User: Which surface of ribosomal protein L30E from Oscillospiraceae does this nanobody cover?

Target: MSVSKEKLFGLLTICRKAGRMTMGFDSVKESILTDKAKAVFLASDISAKTEKEVRFFADQKAVPVHCIDATIAEIEFSVGRKAGVIGICDEGFAKKLTELIG

Starting nanobody: QVQLQESGGGLVQAGGSLRLSCAASGRIFSLLSMGWYRQAPGKERELVATILDDGSTFYADSVRGRFTIARDNAKNTVYLQMNSLNPEDTAVYYCNALNFDGSPGEFEDYWGQGTQVTVSS

Folding the sequences together gives this model.
Amino acid sequence: MSVSKEKLFGLLTICRKAGRMTMGFDSVKESILTDKAKAVFLASDISAKTEKEVRFFADQKAVPVHCIDATIAEIEFSVGRKAGVIGICDEGFAKKLTELIG
Amino acid sequence: QVQLQESGGGLVQAGGSLRLSCAASGRIFSLLSMGWYRQAPGKERELVATILDDGSTFYADSVRGRFTIARDNAKNTVYLQMNSLNPEDTAVYYCNALNFDGSPGEFEDYWGQGTQVTVSS
């Protein structure tokens, strides 16, 4: 695993512990619609249907959506919960995560 | 295993300052982050500040501009300079470190035992 991927998982863990992360379609959708989400990150193996639905709501609120090089299983292993869709509710964390996937 | 040793807590009057230190020792492979969380009575533990191995910093909104986190990678030590303290900063402050334990995709959280910070009005 590259150093960038290690840092990605580490930063996601920090975001969860800090209370700055939502996980799962319903929670992330709510965070987008209530203007809390600053960026959305998608697991590499989510369904095309889920990706389309997430992008629909995110585009309405001009929230950036990024794909990450991590499966749902890899996210669960590192952050302790299955999530195909992750919302980041802090501008600083969102910026750093975006830089790591660049 | 990694051990975290905190120091620098205590009693201080509102408007005062404290500097917390936390040194990591033991089987350190790669410390991605070091930082501070705090827990007041009856509340959940919350982030105060964290600093990554590349120097990137993140702060809780409640402490931004008043607290400064810094890291000495050669000593595996993190510092928290706390200025303009107010009674709402009263809590047990816990040092945290995220260490890569040599297994791909795995990080281990380590926590100090905590140091009390009390800010009197």

Expert: A largely helical face. Target Phe9, Gly10, Ile14, Ala18, Phe77 and Phe93 offer nonpolar surface, among the charged Glu6, Lys7, Lys17 and Lys96. All three CDR loops and some framework residues reach it. Every structure and outcome here is a model's prediction, and none is a measurement. Numbering is sequential along each chain, with no antibody scheme. Each mutant is compared with the template, the best design so far.

User: What does D54E/E106M do?

Expert: It ranks about the same, so the template stays. In CDR2, Asp54 forms salt bridges with target Lys7 and Lys96, while the longer Glu keeps only the one to Lys96. In CDR3, Met106 rests on target Phe77 as Glu did. That suggests this contact needs no charge.

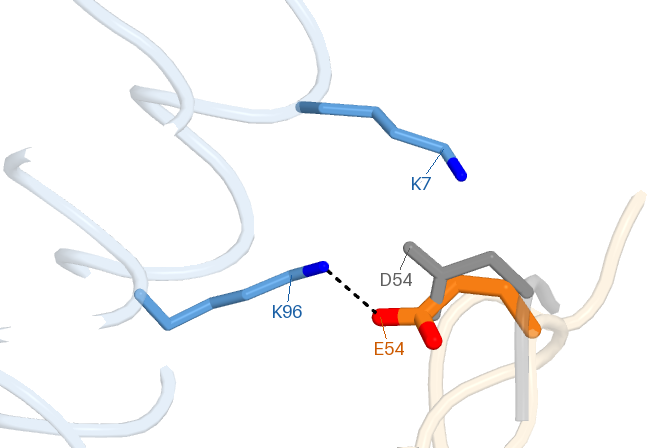
D54E near target Lys7 and Lys96, with the old side chain gray, the new one orange and target residues blue. These views use one predicted model apiece and draw its polar contacts as dashes; the text follows the consensus of the predictions, so the two can differ.

User: And D53G/F107P?

Expert: This mutant is far less likely to bind, by the model, which cannot place it reliably. Gly removes Asp53's salt bridge to target Lys7. Pro removes the CDR3 ring lying against target Glu6, Phe9 and Gly10, and constrains the backbone. Either could be responsible.

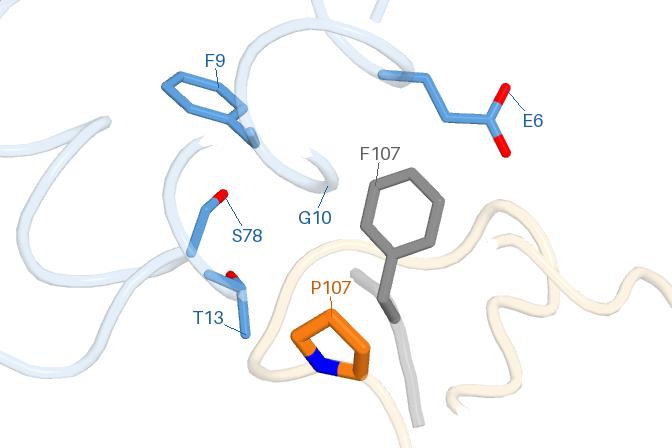
F107P with target Glu6, Phe9, Gly10, Thr13 and Ser78.

User: How does S56E/L98I fare?

Expert: It ranks worse. Ser56 hydrogen-bonds to target Lys96, whereas Glu only leans on that lysine and brings its charge near target Glu99, a probable repulsion. In CDR3, Ile98 keeps Leu's contact with target Ile14 but loses Gly10. Binder Asn96 also loses its hydrogen bond to target Lys17.

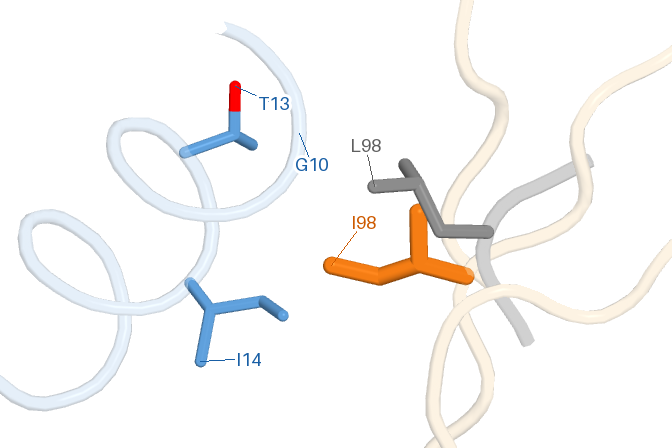
L98I with target Gly10, Thr13 and Ile14.

User: What about L52F/S56R?

Expert: It comes out far behind in the prediction, without a dependable pose. Both original CDR2 residues sit against target Lys96. Phe may crowd that spot, and Arg would put a positive charge beside the lysine.

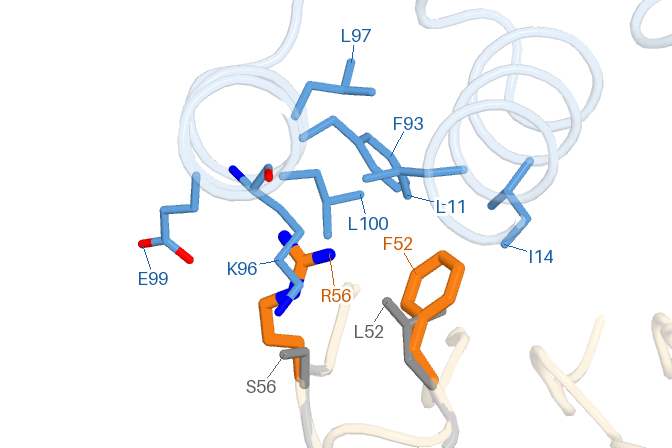
L52F/S56R laid onto the template's pose, near target Ile14, Phe93, Lys96 and Glu99.

User: What happens with S33L/G105S?

Expert: The mutant ranks far worse, and its placement is uncertain. Ser33 in CDR1 touches target Ile14, where Leu may not fit. Gly105 in CDR3 hydrogen-bonds to target Ser78 through its backbone, in a loop shape that a side chain could disturb.

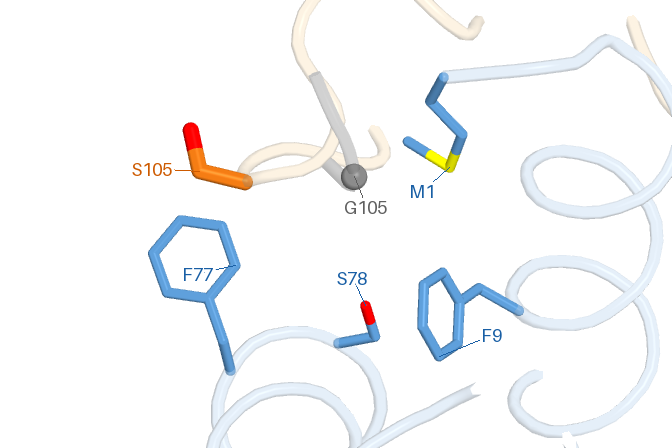
G105S laid onto the template's pose, near target Phe9, Phe77 and Ser78.

User: And F107Y/D109E?

Expert: By the model, it is much less likely to bind, and no convincing complex emerges. Tyr adds a hydroxyl to the ring lying against target Phe9 and Gly10. Glu lengthens the CDR3 side chain that pairs with target Lys17. Both changes are conservative, so at least one site seems to need a close fit.

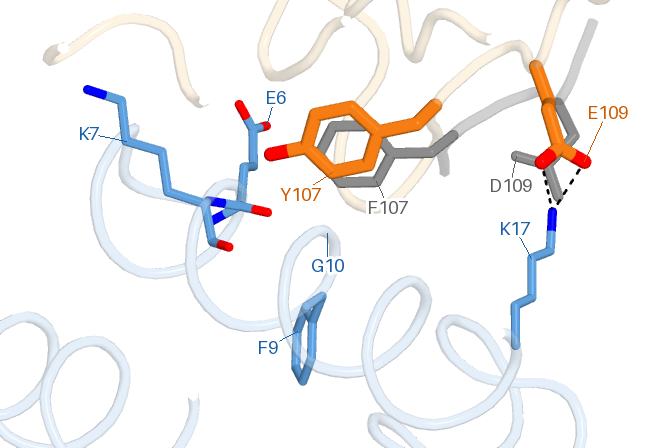
F107Y/D109E with target Glu6, Phe9, Gly10 and Lys17.

User: How about L52D/P104M?

Expert: It falls far behind in the prediction, with no trustworthy pose. Asp might pair with target Lys96, but it gives up Leu52's nonpolar contact with that side chain. Pro104 only grazes target Met1 and Phe77, though its rigidity may help shape CDR3.

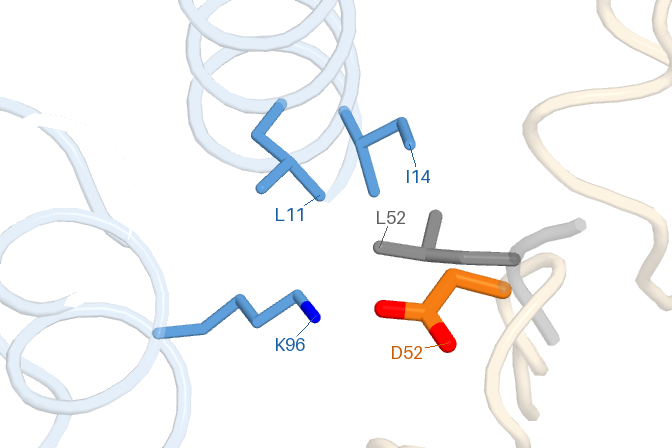
L52D with target Leu11, Ile14 and Lys96.

User: What does S33N/L98Y do?

Expert: It ranks far worse, and the model settles on no clear arrangement. Ser33 and Leu98 both meet target Ile14, and Leu98 also covers Gly10. Enlarging both plausibly overfills the space against this helix.

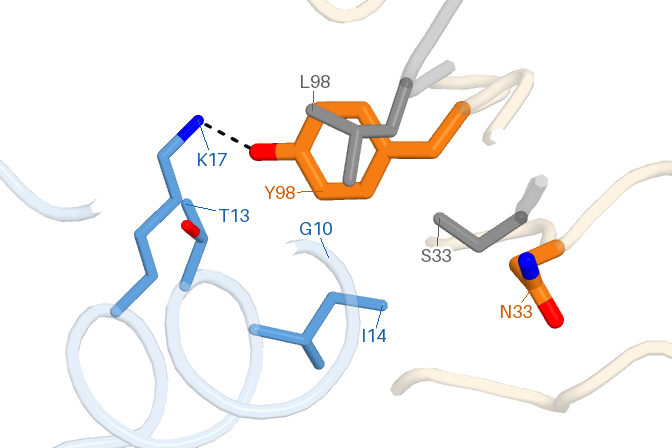
S33N/L98Y with target Gly10, Thr13, Ile14 and Lys17.

User: And L52I/D109R?

Expert: This pair is far less likely to bind, by the model, and its position is unresolved. Arg replaces Asp109's salt bridge partner for target Lys17 with a like charge, the more obvious suspect. However, Ile also reshapes the side chain resting on target Lys96.

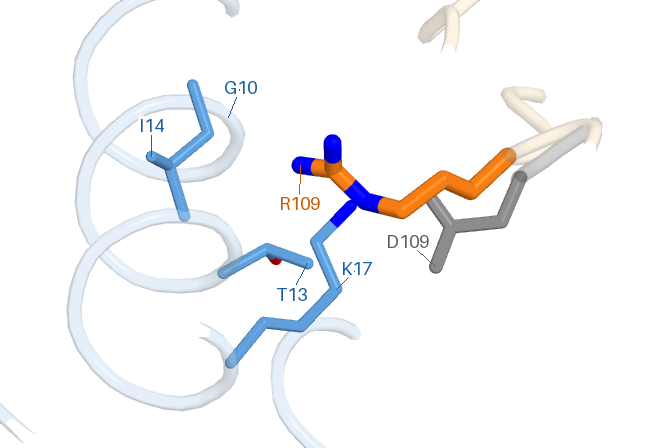
D109R laid onto the template's pose, near target Thr13, Ile14 and Lys17.

User: What about L32F alone?

Expert: It ranks worse. Leu32 in CDR1 lies against target Lys7 and Gly10, while Phe finds no lasting contact. Binder Asn96 loses its hydrogen bond to target Lys17, and binder Pro104 replaces Glu106 against target Phe77. The ring seems to shift the fit in this template.

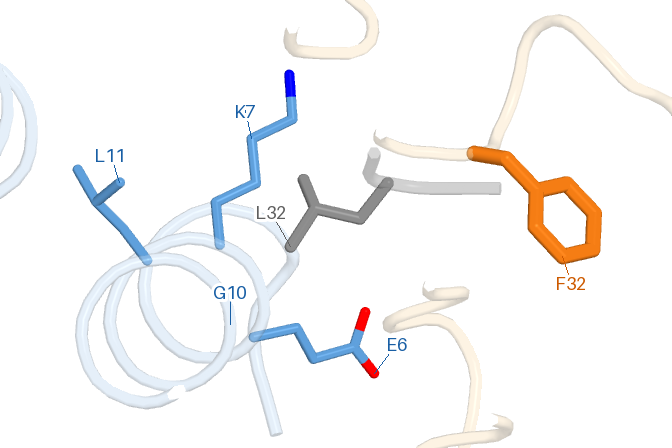
L32F with target Glu6, Lys7, Gly10 and Leu11.

User: How does D101P fare?

Expert: It comes out ahead in the prediction and becomes the template. Neither Asp nor Pro at this CDR3 position touches the target consistently, so contacts don't explain the gain. Proline may steady the loop.

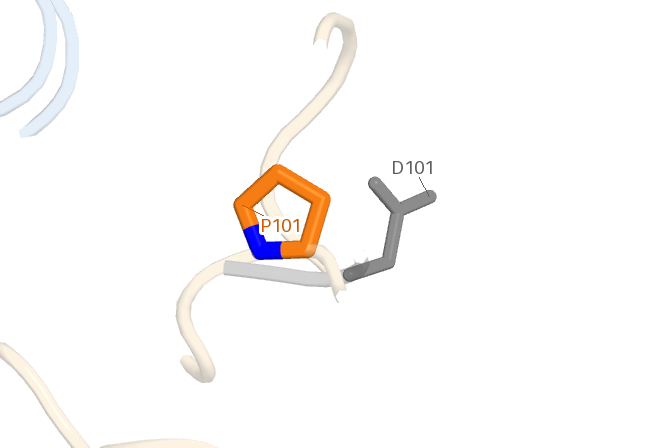
D101P, with no target residue close enough to draw.

User: What happens with S33E/L98F?

Expert: The mutant ranks far worse. Glu33 still touches target Ile14, and Phe98 adds target Thr13 to Leu's contacts with Gly10 and Ile14. Other CDR3 residues gain contacts too. Extra contact evidently need not help, and a charge beside nonpolar Ile14 or a bulky ring could be costly.

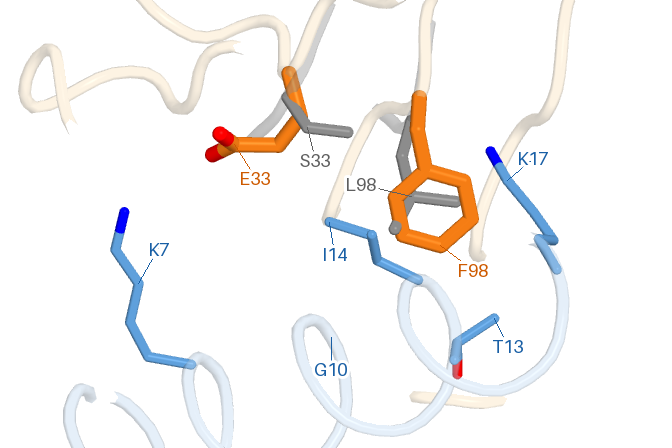
S33E/L98F with target Gly10, Thr13, Ile14 and Lys17.

User: And F58V/N96S?

Expert: The prediction puts it far behind. Phe58 in CDR2 spans target Gly92, Phe93 and Lys96, but Val reaches only Phe93. Binder Ser96 keeps the hydrogen bond that Asn makes to target Lys17, so losing the ring is the likelier cause.

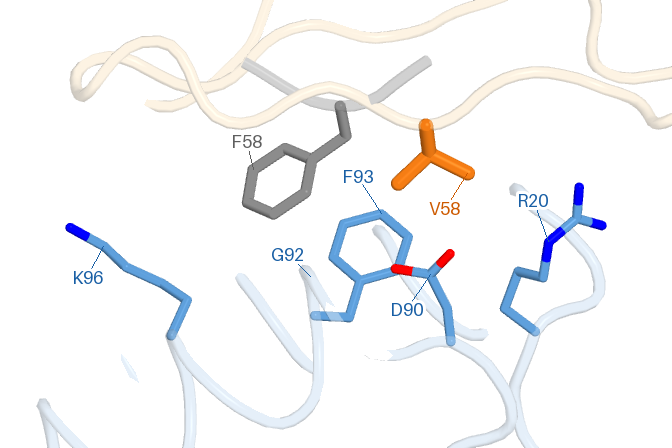
F58V with target Gly92, Phe93 and Lys96.

User: How about F100Y/E106A?

Expert: It is more likely to bind, by the model, and both mutations join D101P in the template. In CDR3, Phe100 touches target Glu6 and Lys7, while Tyr keeps only Glu6. Ala106 brushes target Phe77, as Glu does, and also Ser78. Binder Ser33 loses target Ile14, and binder Asn96 loses its hydrogen bond to target Lys17. These contacts don't account for the improvement, and neither mutation can be credited alone.

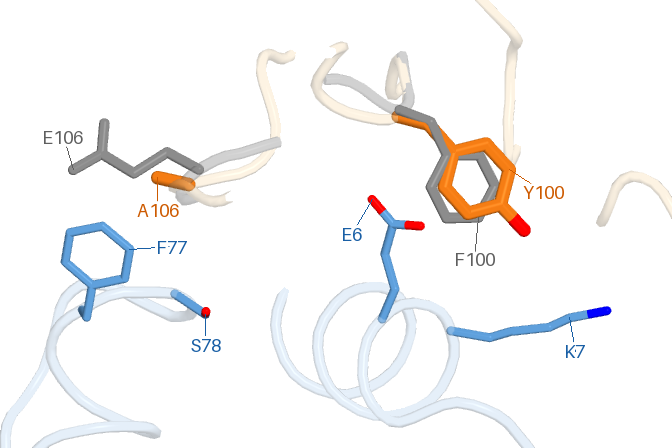
F100Y/E106A with target Glu6, Lys7, Phe77 and Ser78.

User: What does L32Y/D53N do?

Expert: It ranks far worse, with no reliable placement. Leu32 now contacts target Lys7, Gly10 and Ile14, a mostly nonpolar pocket where Tyr's hydroxyl may be unwelcome. Asn also removes the charge that pairs binder Asp53 with target Lys7.

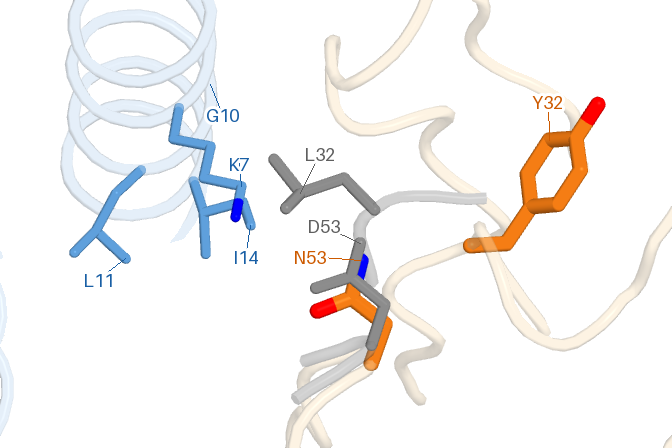
L32Y/D53N with target Lys7, Gly10, Leu11 and Ile14.

User: And S30G/L32F?

Expert: This mutant ranks better and becomes the template. Phe32 keeps Leu's contacts with target Lys7, Gly10 and Ile14 and adds Leu11. Binder Ser33 and Asn96 regain target Ile14 and Lys17, respectively, while binder Asp53 and Asp54 lose their salt bridges to target Lys7.

Position 30 in CDR1 makes no regular contact as Ser or Gly. Since L32F alone ranks worse in the starting design, the ring's value appears to depend on context. Gly30 may let the loop accommodate it, or the intervening CDR3 mutations may matter.

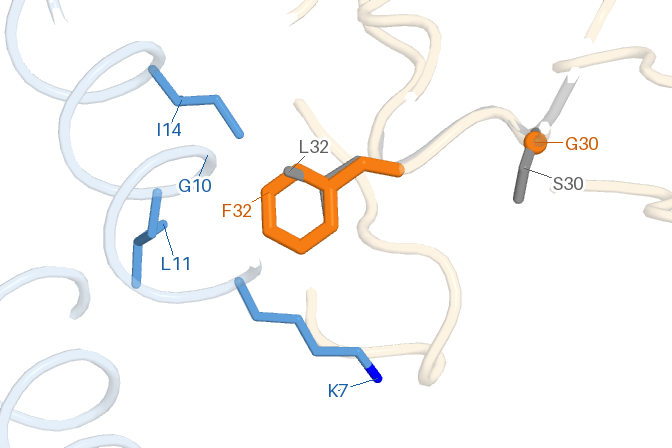
S30G/L32F with target Lys7, Gly10, Leu11 and Ile14.

User: What about M34V?

Expert: It comes out far behind in the prediction. Neither side chain at this CDR1 position holds a target contact. Yet binder Ser33, Asn96 and Ala106 lose their contacts with target Ile14, Lys17 and Ser78, respectively, although binder Asp53 regains target Lys7. Met34 typically points into a nanobody's core, so it probably supports the loops from within.

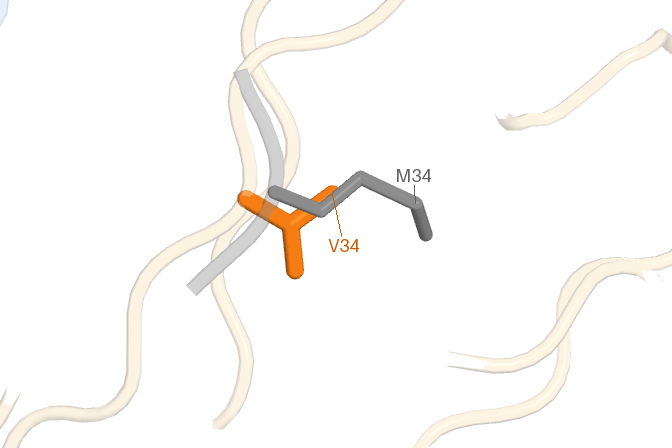
M34V, with no target residue within drawing range.

User: How does L31I/N99V fare?

Expert: It ranks level with the template, which stays. Neither position, in CDR1 or CDR3, engages the target steadily before or after. Elsewhere, binder Asp53 pairs with target Lys7 and binder Trp111 meets target Lys17, while binder Ser33 loses target Ile14.

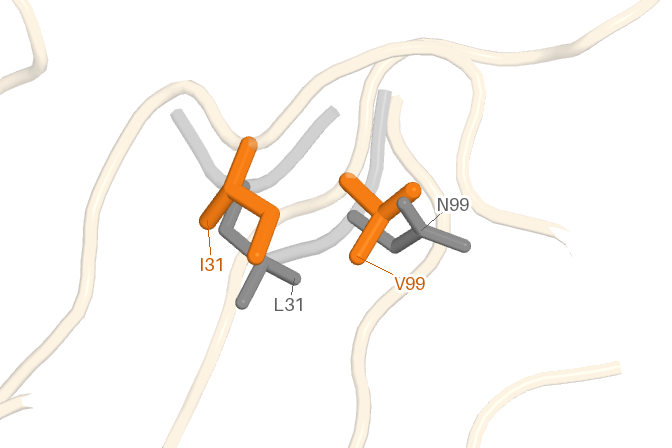
L31I/N99V, with no target residue near enough to show.

User: Which design is best overall?

Expert: The one carrying S30G/L32F/F100Y/D101P/E106A. It ranks far better than the start, and the model is confident in its interface.

Final nanobody: QVQLQESGGGLVQAGGSLRLSCAASGRIFGLFSMGWYRQAPGKERELVATILDDGSTFYADSVRGRFTIARDNAKNTVYLQMNSLNPEDTAVYYCNALNYPGSPGAFEDYWGQGTQVTVSS

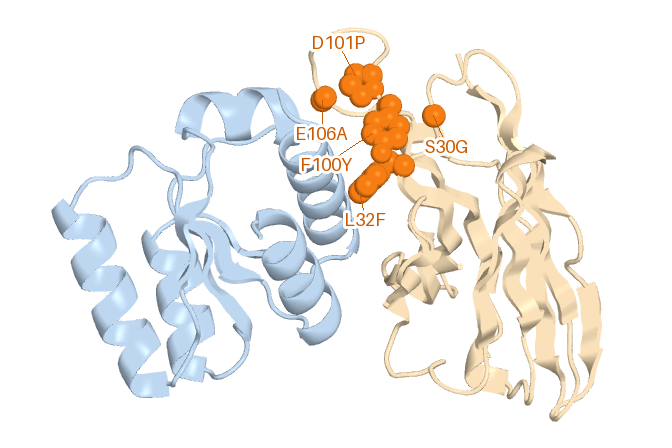
The final complex, with the target pale blue, the binder pale orange and side chains that differ from the start as orange spheres.

User: What does this target want from a binder?

Expert: The predictions favor closely fitted nonpolar side chains on the helix bearing target Gly10 and Ile14. The binder supplies Leu98, Phe107 and, in the final loop context, Phe32, beside a small Ser33. Binder Tyr100 covers target Glu6.

Around target Phe93 and Lys96, they favor the aromatic Phe58, aliphatic Leu47 and Leu52, a hydrogen bond from Ser56 and an acid at binder position 54. Target Lys17 is met by binder Asp109's charge, Asn96's hydrogen bond and Tyr37's ring. Salt bridges to target Lys7 look dispensable, since the best design has none. Away from the interface, the predictions favor binder Pro101 and keeping Met34.

They disfavor enlarging binder positions 33 and 98, shrinking 58, putting charges at 56, reversing the charge at 109, and replacing Leu52 or Phe107. Those cautions come from paired mutations, so each position's share remains uncertain.